# Mutating a nanobody against a Gimesia acyl carrier protein

Our target is an acyl carrier protein from Gimesia: MGIDLLDLVFRVEKRFEIKIPRDKVHELLNNGNTFDPPPNRWIDFRVSDFLELIEVLMAEQKPESKLNIFEGVKQDIMDCLLVEEEEVTLNAWMARDLGME

Our starting binder is a nanobody of 118 residues: EVQLVESGGGLVQAGGSLRLSCAASGSNFIRIAMRWYRQAPGKQRELVASITNRGWIFYVDSVKGRFTISRDNAENTLYLQMNSLKPEDTAVYYCWDGVYNDDYRDYWGQGTQVTVSS

Folding the sequences together gives this model.
Amino acid sequence: MGIDLLDLVFRVEKRFEIKIPRDKVHELLNNGNTFDPPPNRWIDFRVSDFLELIEVLMAEQKPESKLNIFEGVKQDIMDCLLVEEEEVTLNAWMARDLGME
Amino acid sequence: EVQLVESGGGLVQAGGSLRLSCAASGSNFIRIAMRWYRQAPGKQRELVASITNRGWIFYVDSVKGRFTISRDNAENTLYLQMNSLKPEDTAVYYCWDGVYNDDYRDYWGQGTQVTVSS
Repeated sequence: MGIDLLDLVFRVEKRFEIKIPRDKVHELLNNGNTFDPPPNRWIDFRVSDFLELIEVLMAEQKPESKLNIFEGVKQDIMDCLLVEEEEVTLNAWMARDLGME
Repeated sequence: EVQLVESGGGLVQAGGSLRLSCAASGSNFIRIAMRWYRQAPGKQRELVASITNRGWIFYVDSVKGRFTISRDNAENTLYLQMNSLKPEDTAVYYCWDGVYNDDYRDYWGQGTQVTVSS
């Protein structure tokens, strides 16, 4: 897991006061594959894939939250990856479009 | 724009089953999650179950093991199979759809009544 993704995960955990389980992060990176050993390369993922993870965790951990999940995640992506708001679209790929390493 | 139409509610005796459906219409969006909420008389609307586009699922504890959320990938239809119904499940059930079509938006159905008699 790259330094940017670790930073993003930490930022989101702090903003939403949730815990993002490591096995769920690995699931994103492997397109749902949890084989042991993991695949040799990780698969890029879209902003929407990351949002889906946060949505289900918020439903589980913070069901009464009124925070705007997408706006908060978008801000954390902008701050972490130093990209502009208009670049952070749901179809954008975290690595190839937004420069996540 | 998304429109949501719920169906499948009704009156059922305790221990019975119902299957709710929510037909979603609309195009030019990316779906993030769909959910069922319910609102009992005199109470706030509460989450019942959630399913994301990739299939991650959550249930509130009070329905876990009795309710099953599912989605028909081809038909834009959300389901809630409700088994072992209790009077405490009596509520108006609402479909919710979280989508992106140039900004993040959520949409609500009009609701379907579920009444569980003892």

Let's begin with the site, which centers on an acidic target helix. Binder R35 and R54 form salt bridges with target E55 and D49, respectively, and binder T52 hydrogen-bonds to target E52. Around them, binder W56 covers target L53 and V56, while binder Y100 rests on target F70 and L90.

Numbering runs sequentially along each chain, not by an antibody scheme. Every structure and every effect on binding here is computed, not measured.

## G98L/D102G

We start in CDR3, where neither G98 nor D102 has a steady contact with the target. The pair is computed to be favorable, and becomes the current lead. L98 just grazes target E55, G102 stays out of contact, and binder I32 eases away from target E52. These contacts don't explain the gain.

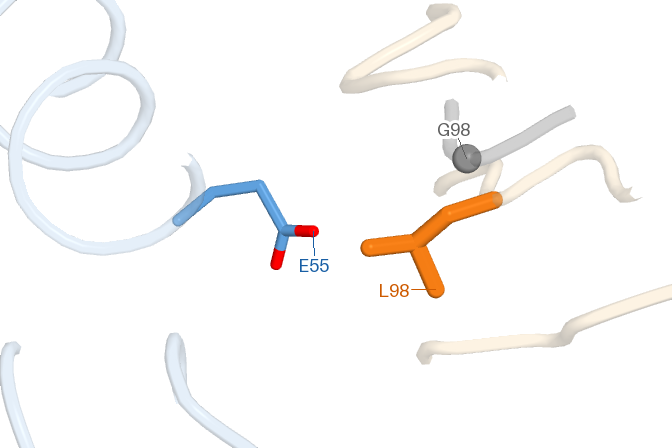
G98L beside target E55, with the old side chain in gray, the new one in orange and target residues in blue. In every panel, a dashed line is a polar contact in that particular model; the description keeps to bonds found in a majority of the models.

## N53I/F58T

Now to CDR2, where N53 makes a backbone hydrogen bond to target E52 and F58 lies against target A59 and E60. This variant is expected to be a far weaker binder, and cannot be placed confidently on the target. Losing the aromatic ring may matter, as may a branched residue in the loop.

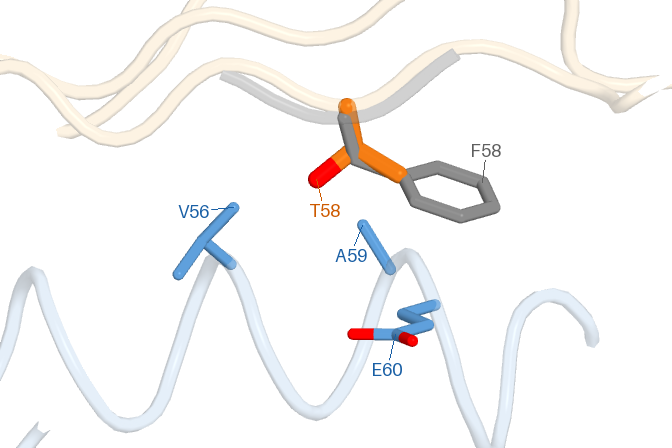
F58T, overlaid on the earlier pose, with target V56, A59 and E60.

## L98P

What about proline at position 98, where leucine only brushes target E55? The calculation finds little difference, so we keep leucine. Proline brushes the same residue; binder Y100 gains contacts with target L51 and E55, while binder W56 and Y104 lose some packing. Perhaps these shifts cancel.

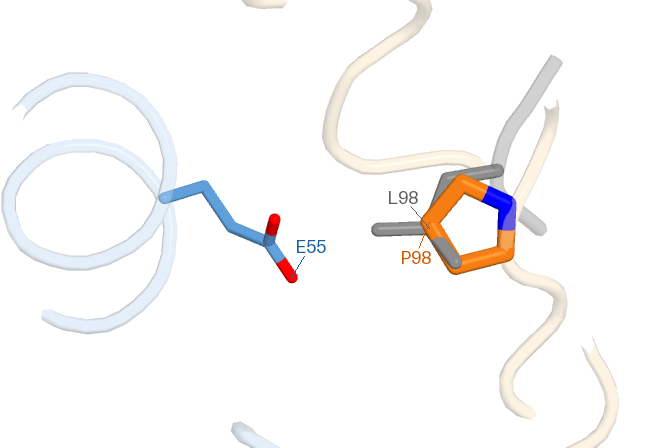
L98P next to target E55.

## I32K/R35P

In CDR1, I32 lightly touches target L51, E52, E55 and L90, and R35 pairs with target E55. Replacing both is strongly disfavored by the calculation, and no reliable pose emerges. Proline cannot make that salt bridge and may distort the strand, though the lysine could share the blame.

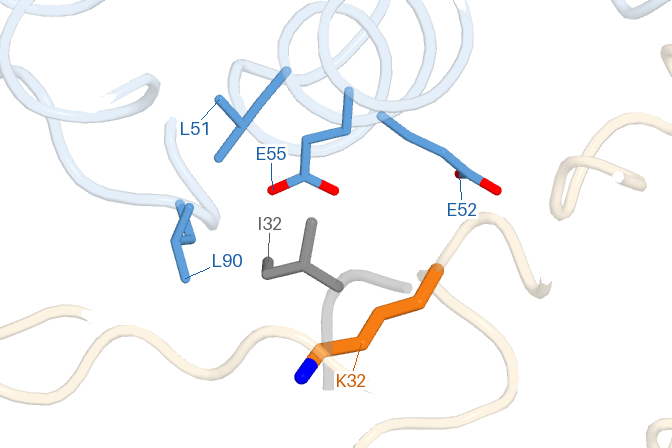
I32K among target L51, E52, E55 and L90.

## R31L/T52S

Both of these binder residues meet target E52: R31 glancingly, T52 through packing and a hydrogen bond. The double mutation is computed to be very unfavorable, leaving the binding mode uncertain. Serine keeps the hydroxyl, so threonine's methyl group may matter, or the cost may lie in removing a positive charge near an acidic surface.

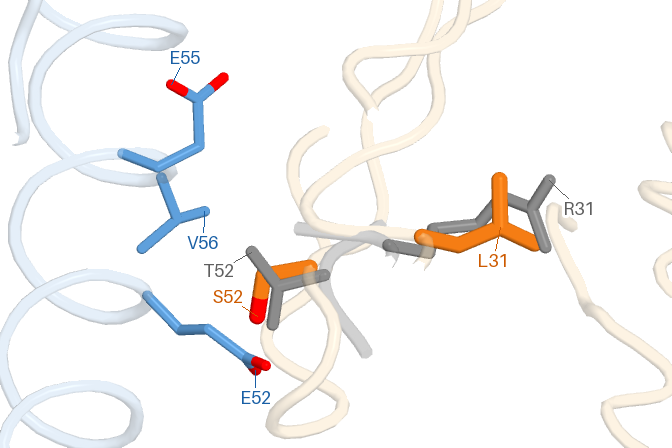
R31L/T52S, superimposed on the earlier pose, with target E52, E55 and V56.

## T52S/Y100L

Here the same mutation at the contact with target E52 comes with a change to Y100, which sits on target F70 and L90. We get what is expected to be a much weaker binder, with no trustworthy pose. Suspicion falls on the shared serine, but we haven't seen it alone.

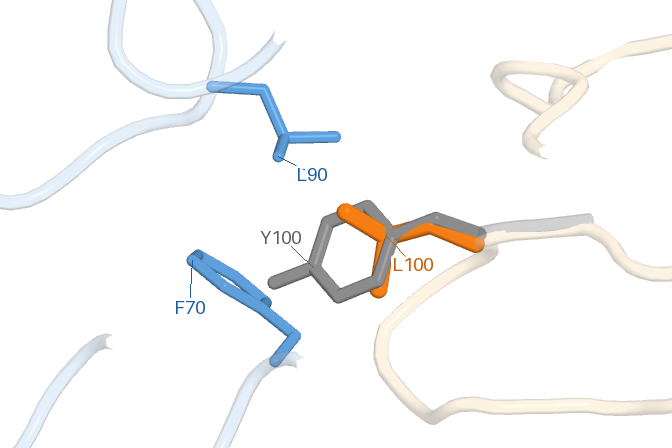
Y100L, laid onto the earlier pose, with target F70 and L90.

## A33S/D106E

Binder A33 scarcely reaches target E55, and binder D106 has no steady partner. The calculation is essentially indifferent to this pair, and the current lead stays. S33 settles more fully against target E55, apparently to little benefit, while E106 remains unengaged.

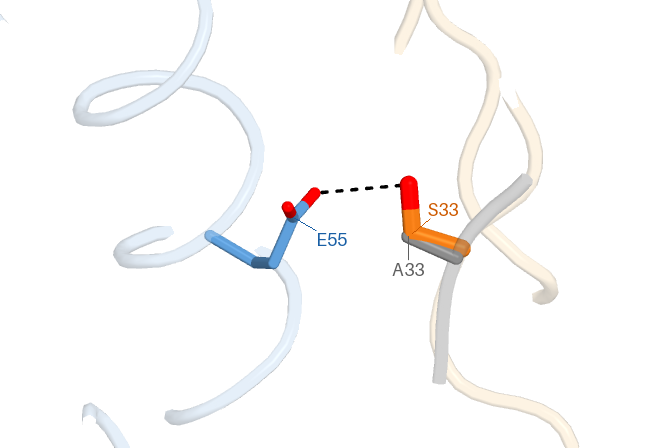
A33S beside target E55.

## R35G/T52G

Suppose glycine replaces both R35, which bridges to target E55, and T52, which bonds to target E52. The result is heavily disfavored by the calculation, and its placement is unresolved. The likely cause is the loss of both side-chain anchors on the helix, perhaps compounded by a looser backbone.

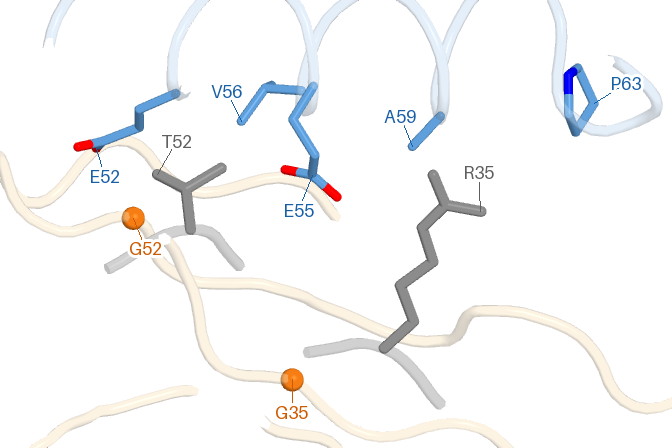
R35G/T52G with target E52, E55, V56, A59 and P63.

## W56H

Binder W56 spreads across target K24, E27, E52, L53 and V56. Histidine in its place is computed to be highly unfavorable. We have no dependable pose, but this mutation stands alone, so the position clearly matters. A smaller, more polar ring probably cannot cover the same patch.

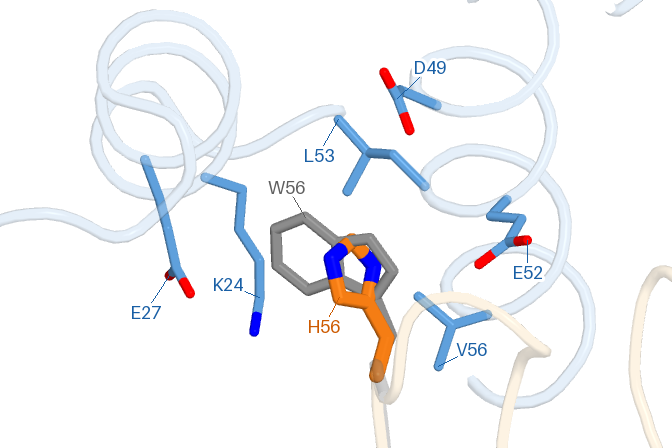
W56H, overlaid on the earlier pose, with target K24, E27, D49, E52, L53 and V56.

## I30A/F58L

Next we change I30, which leans on target L90, and F58, which covers target A59 and E60. This variant is expected to be a weaker binder, and its pose is uncertain. Both replacements are hydrophobic but smaller, suggesting that reach or shape counts in at least one place.

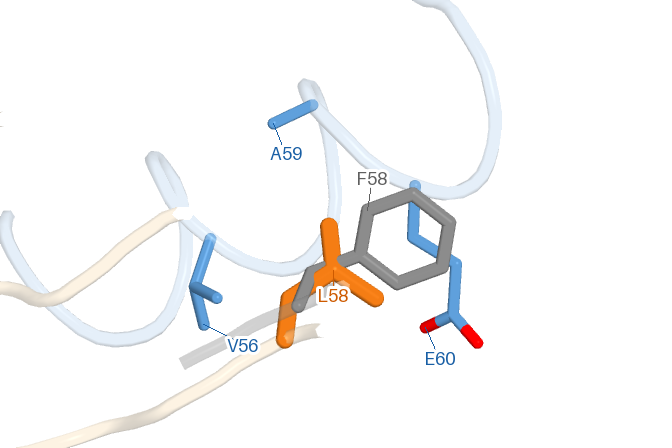
F58L near target V56, A59 and E60.

## R31N/R35G

Back in CDR1, R31 skims target E52 and R35 holds target E55. The calculation strongly disfavors this pair, and offers no firm placement. Every variant lacking R35 has fared badly, which points to its salt bridge, although each carries another mutation too.

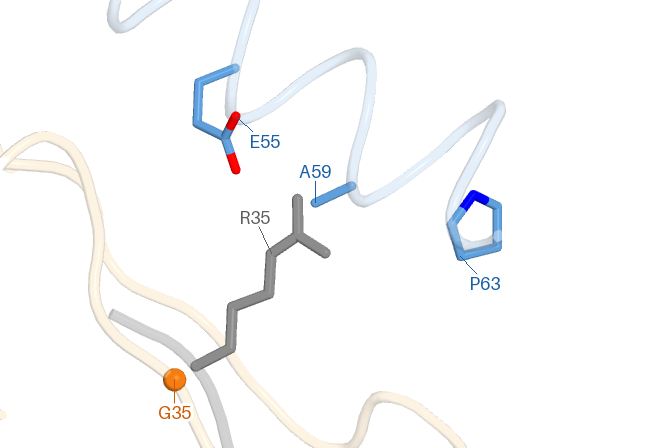
R35G, superimposed on the earlier pose, with target E55, A59 and P63.

## Y104E

In the current lead, Y104 of CDR3 lies against target N68 and F70. With glutamate there, the nanobody is expected to be a far stronger binder, and we carry it forward.

Why would an acid suit an acidic target? Look at the backbone. E104 still touches target N68, and now hydrogen-bonds to the main chain of target I69 and F70. Its carboxylate probably accepts bonds from exposed amide groups where a helix begins, a classic place for a negative charge.

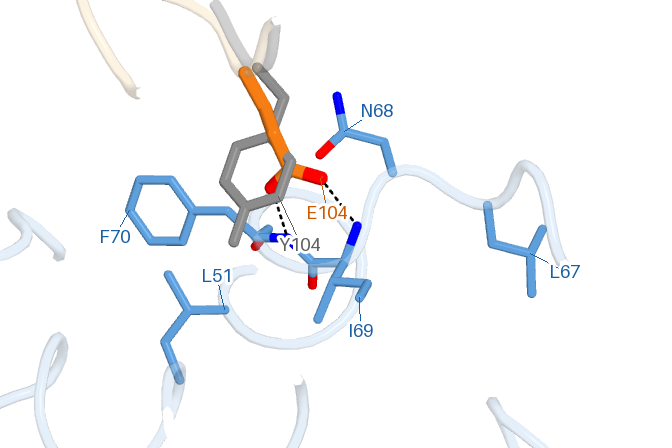
Y104E with target L51, L67, N68, I69 and F70.

## N53A/D103E

We return to N53, with its backbone bond to target E52, and also change D103, which has no steady contact. The calculation favors this variant, making it the current lead. A53 keeps the backbone bond, so asparagine isn't needed for it, and E103 finds no lasting partner. The contacts leave the gain unexplained.

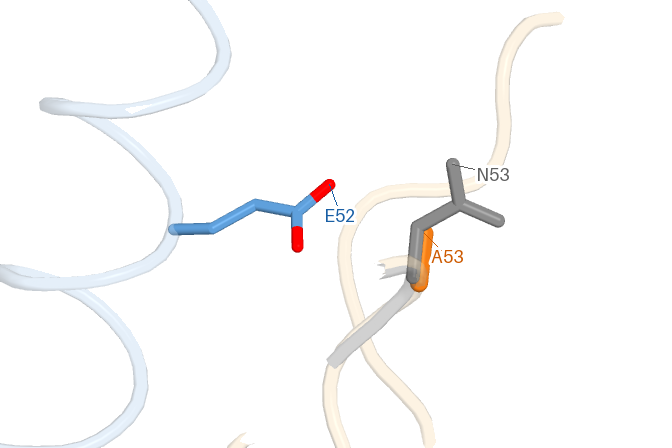
N53A beside target E52.

## T52I

Now we change only T52, which nestles against target E52 and hydrogen-bonds to it. Isoleucine is computed to be very unfavorable, with no convincing pose. It keeps threonine's branching but is larger and has no hydroxyl, so it presumably crowds a carboxylate it cannot bond to.

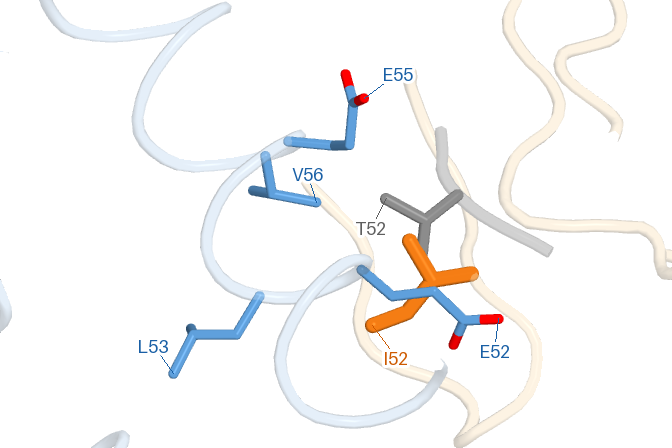
T52I with target E52, L53, E55 and V56.

## S50T

Nearby in CDR2, S50 makes only faint contact with target A59. Adding a methyl group is disfavored by the calculation. T50 does press against target A59, but binder Y37 and L47 lose contacts with target P63, and binder E104 loses its packing against target I69. A closer fit here seems to disturb the fit elsewhere.

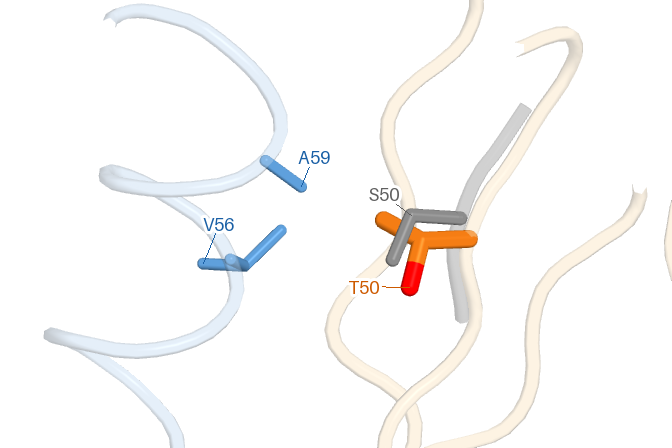
S50T near target V56 and A59.

## S50N/Y100W

Again we change S50, at the edge of target A59, this time along with Y100, over target F70 and L90. Predicted binding is about the same, so neither mutation is kept. N50 touches target A59 and hydrogen-bonds to target E55, and W100 keeps tyrosine's partners. Meanwhile binder W56 slips off target E52 and binder L98 off target E55, which may offset the new bond.

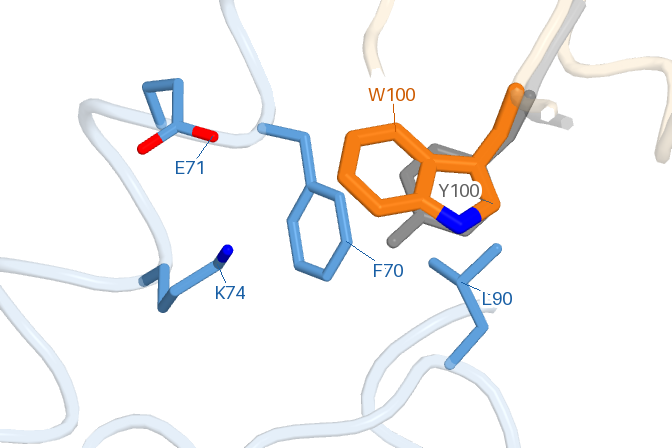
Y100W with target F70, E71, K74 and L90.

## F58P

At this point, binder F58 rests on target E60. The proline variant is expected to be a much weaker binder. P58 still reaches target A59 and E60, and binder Y100 gains a hydrogen bond to target K74. However, binder A53 loses its backbone bond to target E52, and binder I32 and W56 lose some packing. Proline may be distorting the strand that supports CDR2.

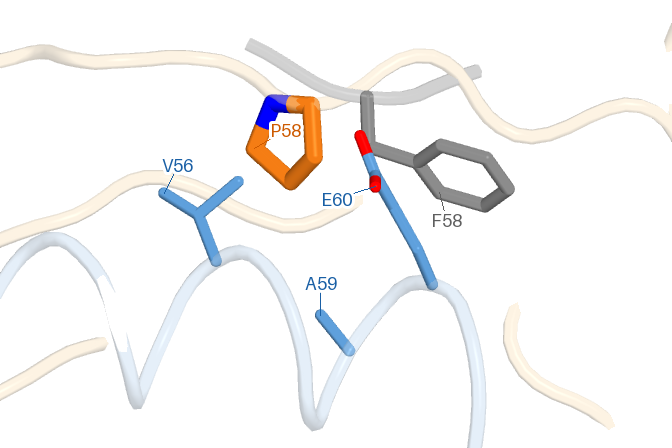
F58P beside target V56, A59 and E60.

## F58Q/Y100I

Here we exchange two aromatics: F58, against target E60, and Y100, against target F70 and L90. The pair is computed to be unfavorable. Q58 touches target V56 and E60, and I100 keeps both partners, so the contacts alone give no explanation. Flat rings may simply fit better.

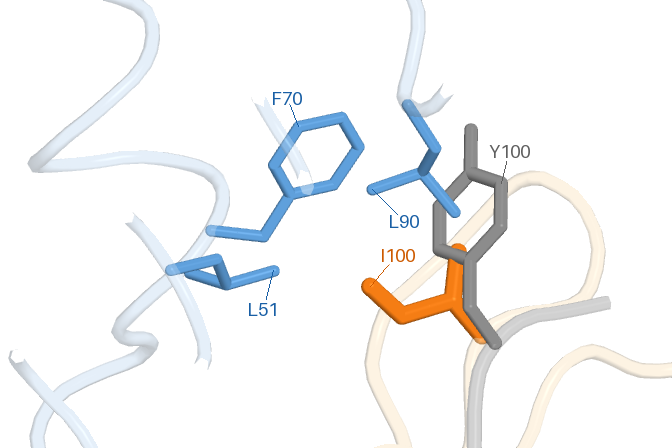
Y100I with target L51, F70 and L90.

## G98L/D102G/Y104E/N53A/D103E together

Our best design carries these mutations and is expected to be a far stronger binder than the start, with a confidently predicted interface.

Here is its sequence: EVQLVESGGGLVQAGGSLRLSCAASGSNFIRIAMRWYRQAPGKQRELVASITARGWIFYVDSVKGRFTISRDNAENTLYLQMNSLKPEDTAVYYCWDLVYNGEERDYWGQGTQVTVSS

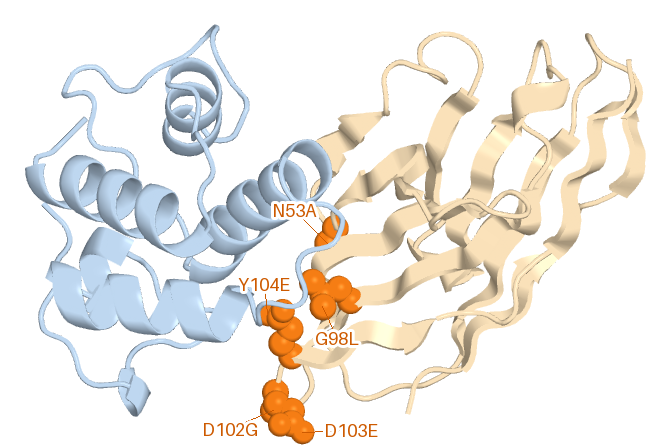
The whole final complex, with the target in pale blue, the binder in pale orange and side chains that differ from the start as orange spheres.

So what does this target want? Along its acidic helix, the predictions favor well-placed polar partners: arginine at binder position 35 for target E55, and threonine at 52 for target E52. Binder R54 also bridges to target D49, though we never vary it.

Around that core, they favor aromatics on the binder: tryptophan at 56 over target L53 and V56, phenylalanine at 58 against target E60, and tyrosine, or perhaps tryptophan, at 100 over target F70 and L90. The clearest gain comes from glutamate at binder position 104, facing the backbone of target I69 and F70.

On the binder, the predictions argue against shrinking W56, replacing T52, putting proline at 58 or threonine at 50, and probably against removing R35. And they reward looking beyond overall charge, because even an acidic target can offer backbone that suits a carboxylate.